# Shaping a minibinder for dynein light chain

The target is a dynein light chain from Sporadotrichida, or possibly one domain of that protein. Its binding site runs along an exposed β-strand, with a helix on one side and loops bearing aromatic residues on the other.

Target sequence: MEASDKKQFTSIKTQIEKIVDDKVDEIFKDYNYDGQNAQEKSNQVAEAIVKEAQQLASKNFKLQAIAMVLNKETSGFHLSASCYWDSTQDGNINKKFDKFETFYVIITLFGISRA

Starting binder, 67 residues: MLVIKIKGNDGEKTKEIAASVASALEKLEDDDKEVEIEFISDDKAEVRIYDKKSGEVLLTMTLFIVN

Here is the predicted structure of the unmutated complex.
């Protein structure tokens, strides 16, 4: 009963990117950066994205997610960290969210074929 | 250079990604910041960069795998 299984990550990438966009918007709605709860936000968005996206990929791929939340008020530091991350990480999906006033969100997903 | 502290010893699936994160972060030259990497489970790790003087957490990262 695998006739409906997806065989290429490309065929689900657009759907996963929509999941990423929706979860970031939902979880960070009205959020302003607070170092005391930013880790909880990173955890929430990573878990939400992977759990929902994994339903699309469950037979063909497993997903690995990295979610970053960076304080914009230390602009020199977060720019340096973001630049090094961009130069050293290459996931199947890489999205940076710069639309929030006090923080960045960066989502990196790796899709690994199940053998 | 950033000092990296590692906690936990049970994160085998996340170790490769965490090592790549650690390598990228070590290139940041900032004596006033410190990195903590915490392995929560085989499938989850947390990364925090904080200001050593104030204790403020400036960057958080979650690495998460669902098998």
């Amino acid at each position: 009963m695998e006739a409906s299984d997806k065989k290429q990550f490309t065929s689900i990438k657009t759907q996963i990117e929509k999941i990423v966009d929706d979860k970031v918007d939902e979880i960070f709605k009205d959020y302003n950066y607070d170092g005391q709860n930013a880790q909880e936000k990173s955890n929430q968005v990573a878990e939400a994205i992977v759990k929902e996206a994994q339903q699309l990929a469950s037979k063909n791929f497993k997903l690995q997610a990295i979610a970053m939340v960076l304080n914009k008020e230390t602009s020199g530091f977060h720019l340096s960290a973001s630049c090094y991350w961009d130069s050293t990480q290459d996931g199947n999906i890489n999205k940076k969210f710069d639309k929030f006033e006090t923080f960045y969100v960066i989502i990196t997903l790796f899709g690994i074929s199940r053998a | 250079m950033l000092v990296i502290k590692i906690k936990g010893n049970d994160g085998e699936k996340t170790k490769e990604i965490a090592a790549s994160v650690a390598s990228a972060l070590e290139k940041l030259e900032d004596d006033d910041k410190e990195v903590e990497i915490e392995f929560i489970s085989d499938d989850k790790a947390e990364v925090r960069i904080y200001d050593k003087k104030s204790g403020e957490v400036l960057l958080t990262m979650t690495l998460f795998i669902v098998n």

The binder's fourth strand pairs with the target strand through backbone hydrogen bonds to target A65, A67, V69 and N71. Side chains along a strand alternate direction, so binder T60, T62 and F64 face the target helix, while binder L59, M61 and L63 meet a hydrophobic surface around target I66, M68 and L70.

Each variant is made from the best design so far, the incumbent, and compared with it. Mutations always refer to the binder. All structures and outcomes here are computed predictions, with no experiment behind them.

## The pairing strand and its neighbors

The first variant is F64M. The phenylalanine rests against target E47 and V50, and its backbone pairs with target A65. The mutation is expected to help greatly, and this variant becomes the incumbent. Methionine keeps the backbone pairing and the contact with target E47, but touches target A46 in place of V50. A flexible, unbranched side chain probably fits against the helix more easily than a rigid ring.

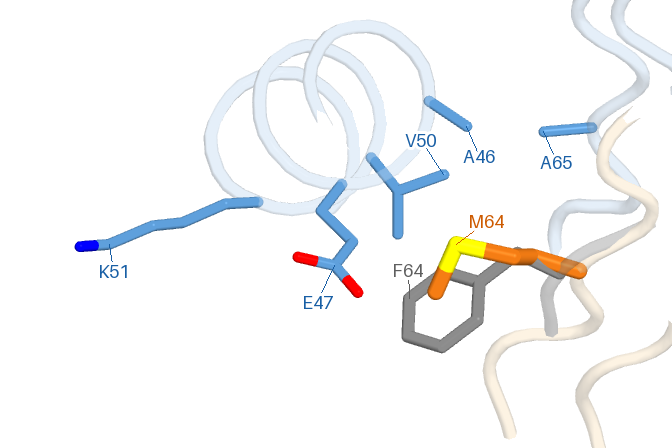
F64M beside target A46, E47, V50 and A65, with the old side chain gray, the new one orange and target residues blue. Throughout, dashed lines are the polar contacts of just the one model drawn; the text counts only contacts that most of the models share.

Next comes K44Q/M61L/V66L. Binder K44 touches target N43 and forms a salt bridge with target E47, binder M61 lies against target M68 and W85, and binder V66 meets target V50, Q54 and L63. The variant scores far below the incumbent and is dropped. It has no reliable placement on the target, so its contacts cannot be read. Losing the salt bridge or branching the side chain at 61 could each be costly, but the effects cannot be separated.

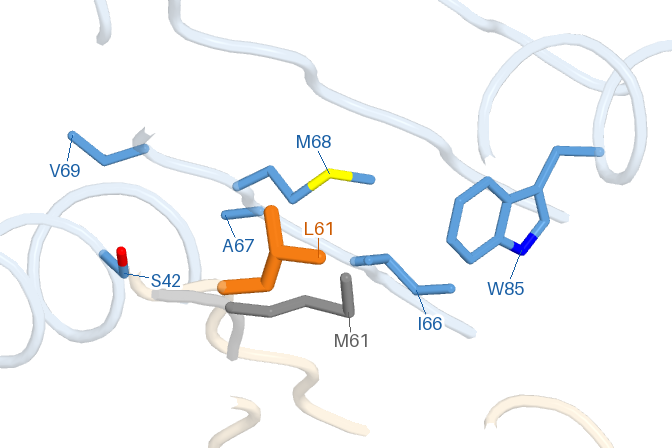
M61L overlaid on the incumbent's pose, near target I66, M68 and W85.

K33I/E46T/M64K changes three separate spots. Binder K33 touches target F77, binder E46 leans on target Q39 and hydrogen-bonds to target N43, and binder M64 sits against target A46 and E47. Predicted binding is much worse, and no dependable complex emerges. Lysine at 64 might seem a good partner for target E47, but it would also bring a charge against nonpolar target A46. That is one possible cause, and the other mutations may contribute.

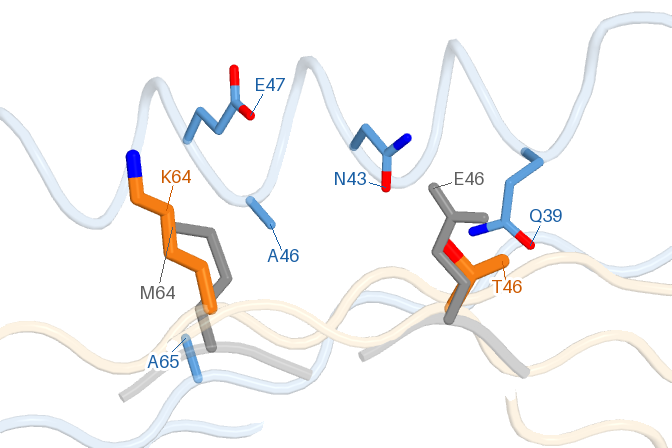
M64K and E46T overlaid on the incumbent's pose, with target Q39, N43, A46 and E47.

In D30M/E46A/M61Y, the original D30 only grazes target F77, while binder E46 engages target Q39 and N43, and binder M61 contacts target M68 and W85. This combination is predicted to be very harmful, leaving the binder's position uncertain. Alanine cannot make the glutamate's hydrogen bond, and tyrosine may be too broad for the space methionine occupies, though neither idea is tested alone.

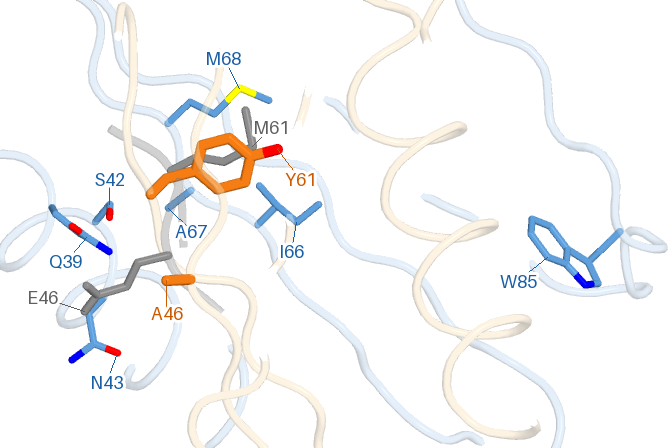
M61Y and E46A among target Q39, N43, M68 and W85.

E46D/L58I/L59R shortens that same glutamate and alters the start of the pairing strand. Binder L58 pairs with the backbone of target N71 and touches target T74, and binder L59 nestles against target M68 and L70. The set is expected to hurt badly, so the F64M design remains the incumbent. Without a trustworthy structure, the likeliest suspect on chemical grounds is L59R, which puts a charge on a hydrophobic surface.

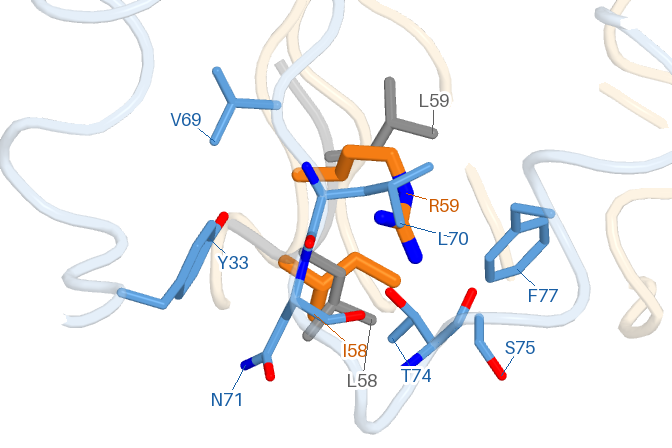
L59R and L58I overlaid on the incumbent's pose, near target L70, N71, T74 and F77.

## The binder's tail and the flanks of the site

V66S acts on the tail, where valine touches target V50, Q54 and L63 and pairs with the backbone of the last. It is predicted to be harmless but no better, and is not kept. Serine preserves the pairing, gives up target V50, and adds hydrogen bonds to target Q54 and the backbone of target L63. The polar gains seem to balance the lost packing.

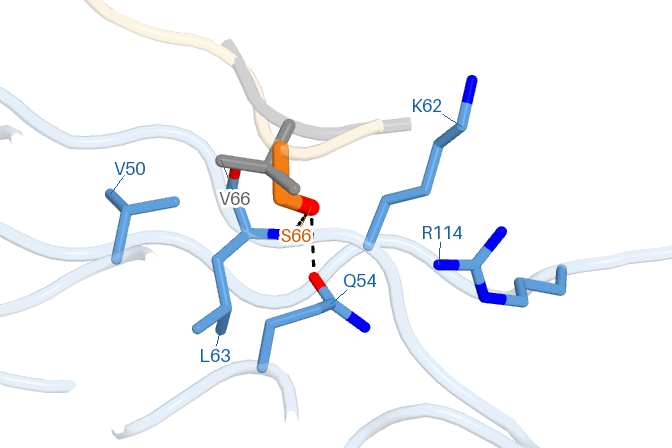
V66S with target V50, Q54 and L63.

L28F enlarges a loop residue that rests on target F77 and S80. The variant scores below the incumbent. Phenylalanine keeps both contacts and reaches target A81, but elsewhere binder I17 loses target I66, and binder K13 comes close to the like-charged target K62. The ring may shift the binder enough that a local gain costs more at a distance.

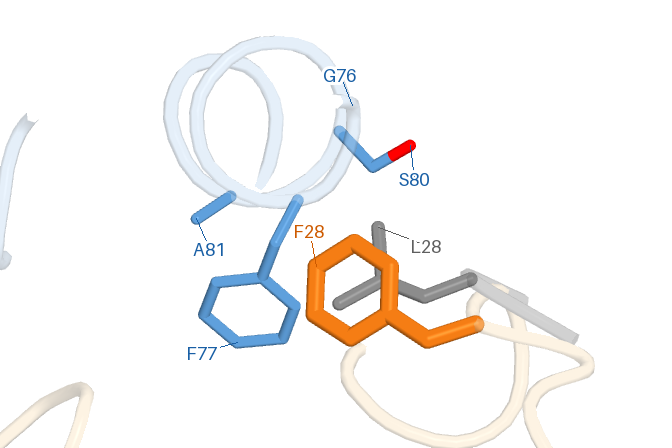
L28F next to target F77, S80 and A81.

D51F/I65V/V66T returns to the tail. Binder D51 has no consistent partner, binder I65 touches target Q64, and binder V66 still meets target V50, Q54 and L63. The variant is predicted to bind better, and all three mutations carry forward. Binder F51 reaches target T74 and binder V65 keeps target Q64, although binder M61 loses target W85. Threonine at 66 makes the hydrogen bonds seen with serine while still touching target V50. Having both a hydroxyl and a methyl may suit this spot, but the gain belongs to the set.

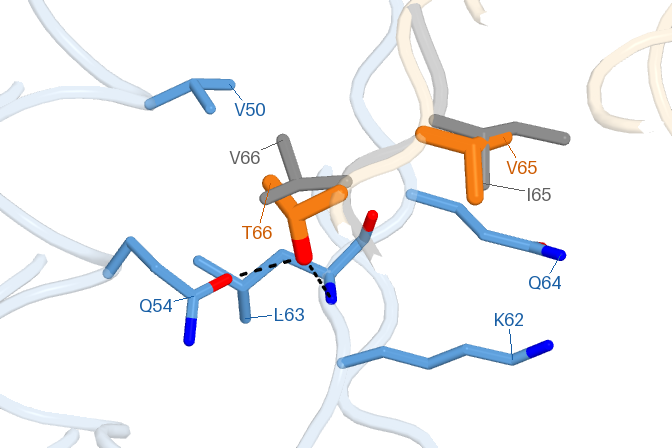
V66T and I65V beside target V50, Q54, L63 and Q64.

## The target helix and the aromatic loops

Of the residues changed in K27Q/R48E/I49K, only binder R48 has a steady contact, a hydrogen bond to target Q39. The result falls far below the incumbent in the predictions, with no credible binding arrangement. Reversing the charge at 48 removes a hydrogen-bond donor, and lysine at 49 may disturb the binder's own hydrophobic packing. Either could contribute.

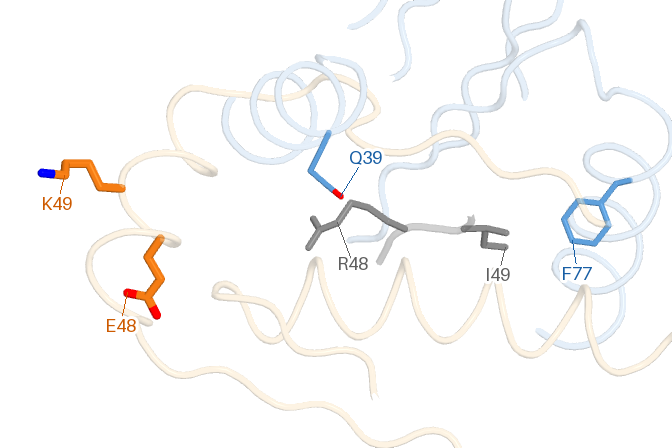
R48E and I49K overlaid on the incumbent's pose, with target Q39 and F77.

V57L/T60A/N67Y spans the pairing strand. Binder V57 touches target G35 and bonds through its backbone to target Y33, as binder N67 does to target R114. Binder T60 sits against target A38 and Q39, hydrogen-bonding to target S42 and the backbone of target A38. These mutations are expected to hurt and are discarded. Positions 57 and 67 keep their contacts. Alanine loses the threonine's side-chain hydrogen bonds, while binder T62 gains bonds to target S42 and binder E56 to target N71. The smaller side chain at 60 may fill its space poorly, but the other mutations cannot be cleared.

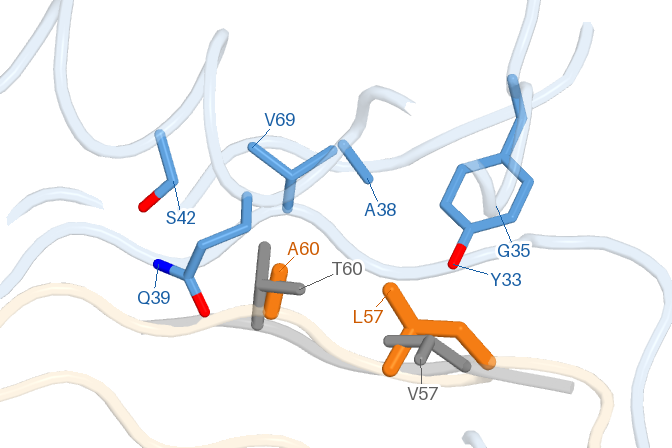
T60A and V57L near target Y33, G35, A38, Q39 and S42.

S20F/A24H/L59I changes two binder helix residues with no regular target contact, along with the leucine lying on target M68 and L70. The combination is predicted to be helpful and becomes the incumbent. Binder F20 now lies against target W85, binder H24 brushes target S82, and binder I59 adds target F77 to the leucine's partners. Binder T66 loses target V50. Better coverage of the target's aromatic side chains plausibly explains the gain, though no mutation is isolated.

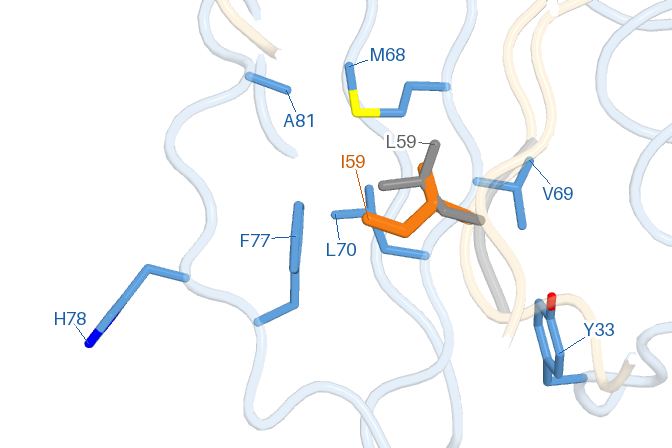
L59I among target M68, L70 and F77.

K27R/L28R/E29I rewrites a stretch whose only contact is a glancing one, between binder L28 and target F77. It scores about level with the incumbent, which stays. Binder R28 touches target S82 and hydrogen-bonds to its backbone, binder I29 meets target L79, and binder R27 finds no lasting partner. Contacts at this rim apparently add little.

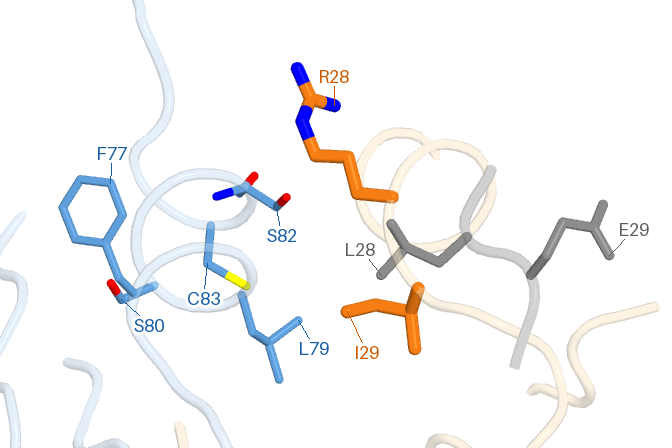
L28R and E29I with target F77, L79 and S82.

T60V swaps a hydroxyl for a methyl at the residue that hydrogen-bonds to target S42 and the backbone of target A38. Predicted binding is essentially unchanged, and threonine is retained. Valine loses those bonds but keeps the backbone pairing and fits against target A38, Q39 and V69, while binder T62 picks up bonds to target S42. The hydroxyl therefore looks dispensable. Alanine lacks it too, so a β-branched shape may be what matters here.

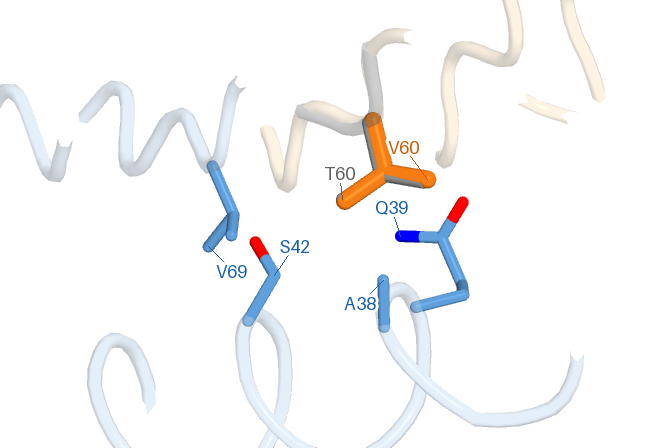
T60V beside target A38, Q39, S42 and V69.

## The polar edges of the interface

In K5R/L28R/L58D, the original K5 has no stable contact, binder L28 skims target F77, and binder L58 pairs with the backbone of target N71. The variant is predicted to bind far worse. Aspartate keeps the pairing and even adds hydrogen bonds to target T74 and S75, and binder R28 touches target L79, but binder I59 loses target M68. Since binder R5 remains unengaged and L28R is tolerated in an earlier combination, suspicion falls on L58D. Its new bonds may pull the strand out of position or fail to repay the cost of taking water from a charge.

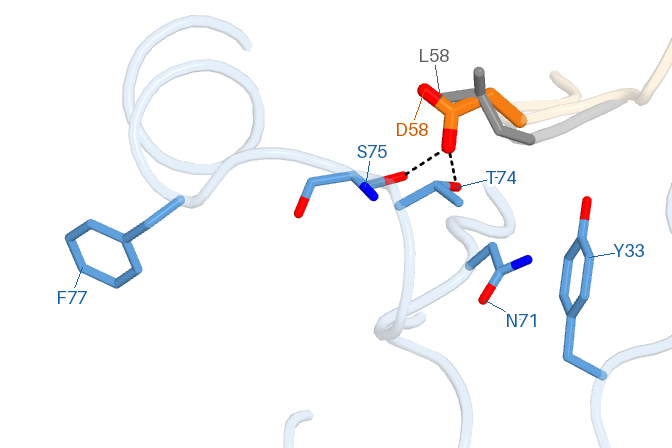
L58D near target N71, T74 and S75.

L28R/E29I/E46D combines changes to the loop near target F77 with a shorter acid at 46, where glutamate contacts target Q39 and N43. The set is expected to make little difference and is not adopted. This time neither loop residue holds a contact, which suggests their earlier ones are incidental. Binder D46 hydrogen-bonds to both target Q39 and N43.

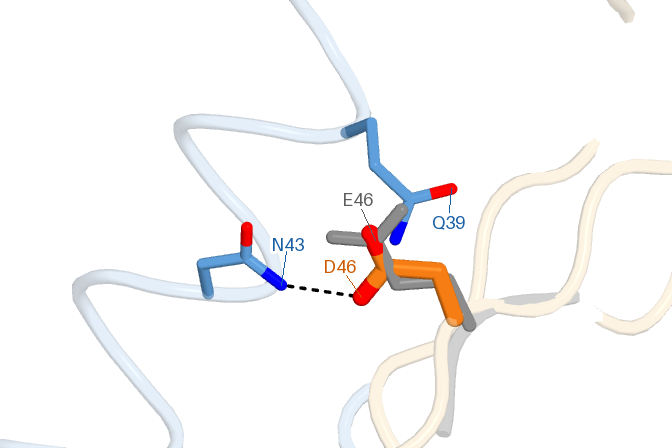
E46D, from L28R/E29I/E46D, with target Q39 and N43.

E46D then appears alone, replacing the glutamate that leans on target Q39 and bonds to target N43. It is predicted to be harmless, and the incumbent stands. Aspartate again bonds to both amides, so either acid seems able to reach. In hindsight, this points to the strand mutations as the trouble in E46D/L58I/L59R.

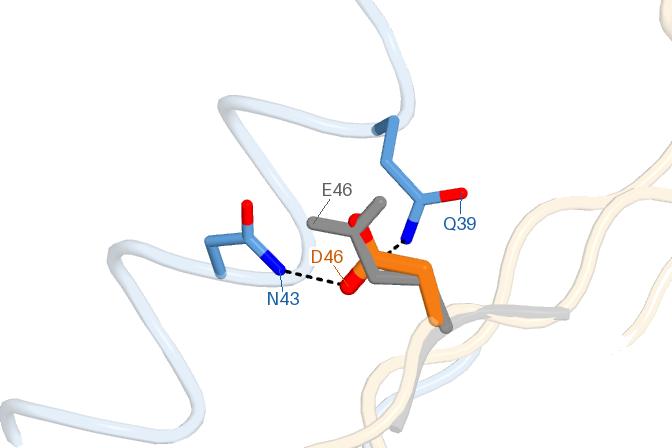
E46D alone, beside target Q39 and N43.

R48D replaces the arginine that hydrogen-bonds to target Q39. The mutation is predicted to be harmful and is not kept. Aspartate hardly reaches target Q39, and the hydrogen bond to target S42 passes from binder T60 to T62. That handover also occurs with the neutral T60V, so losing the arginine's reach, donor groups or positive charge is the likelier cause.

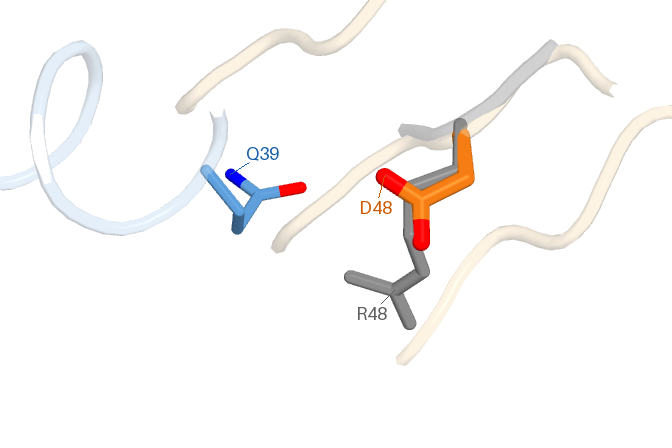
R48D with target Q39.

## The interface as a whole

The best design is the incumbent established by S20F/A24H/L59I. In full it carries S20F/A24H/D51F/L59I/F64M/I65V/V66T. It scores far above the starting binder, and its interface is predicted with confidence.

Final sequence: MLVIKIKGNDGEKTKEIAAFVASHLEKLEDDDKEVEIEFISDDKAEVRIYFKKSGEVLITMTLMVTN

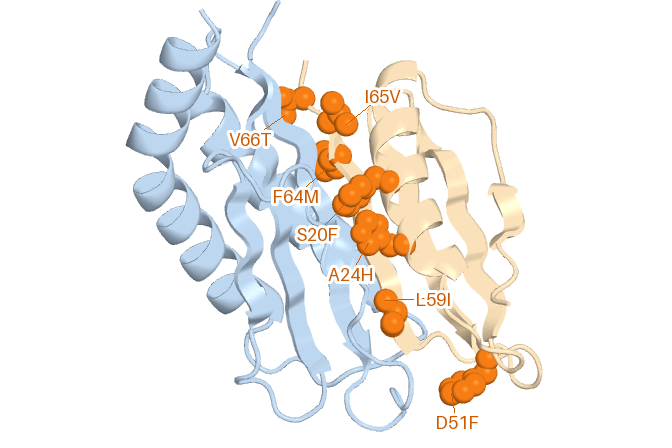
The whole final complex, with the target pale blue, the binder pale orange and side chains that differ from the start as orange spheres.

The predictions favor a binder whose residues 58 to 66 pair with the target strand and fit the surfaces on both sides. Toward the target helix, they favor threonine or valine at 60 and methionine over phenylalanine at 64, the clearest single gain. Binder T62, never varied, hydrogen-bonds to target Q39 and N43. On the opposite face, hydrophobic residues at binder 59, 61 and 63 cover target I66, M68, L70 and F77. Phenylalanine at 20, against target W85, and threonine at 66, beside target Q54, each belong to a favorable combination.

Around this core, the predictions favor arginine over aspartate at binder 48, accept either acid at 46, and tolerate several changes at 27 to 29, though not phenylalanine at 28. The changes to avoid, on evidence from combinations only, are new charges at binder 49, 58, 59 or 64, replacement of M61, and loss of the charged side chains at 44 and 46. Extra contacts at the rim are not expected to help when they come at the expense of hydrophobic packing along the strand.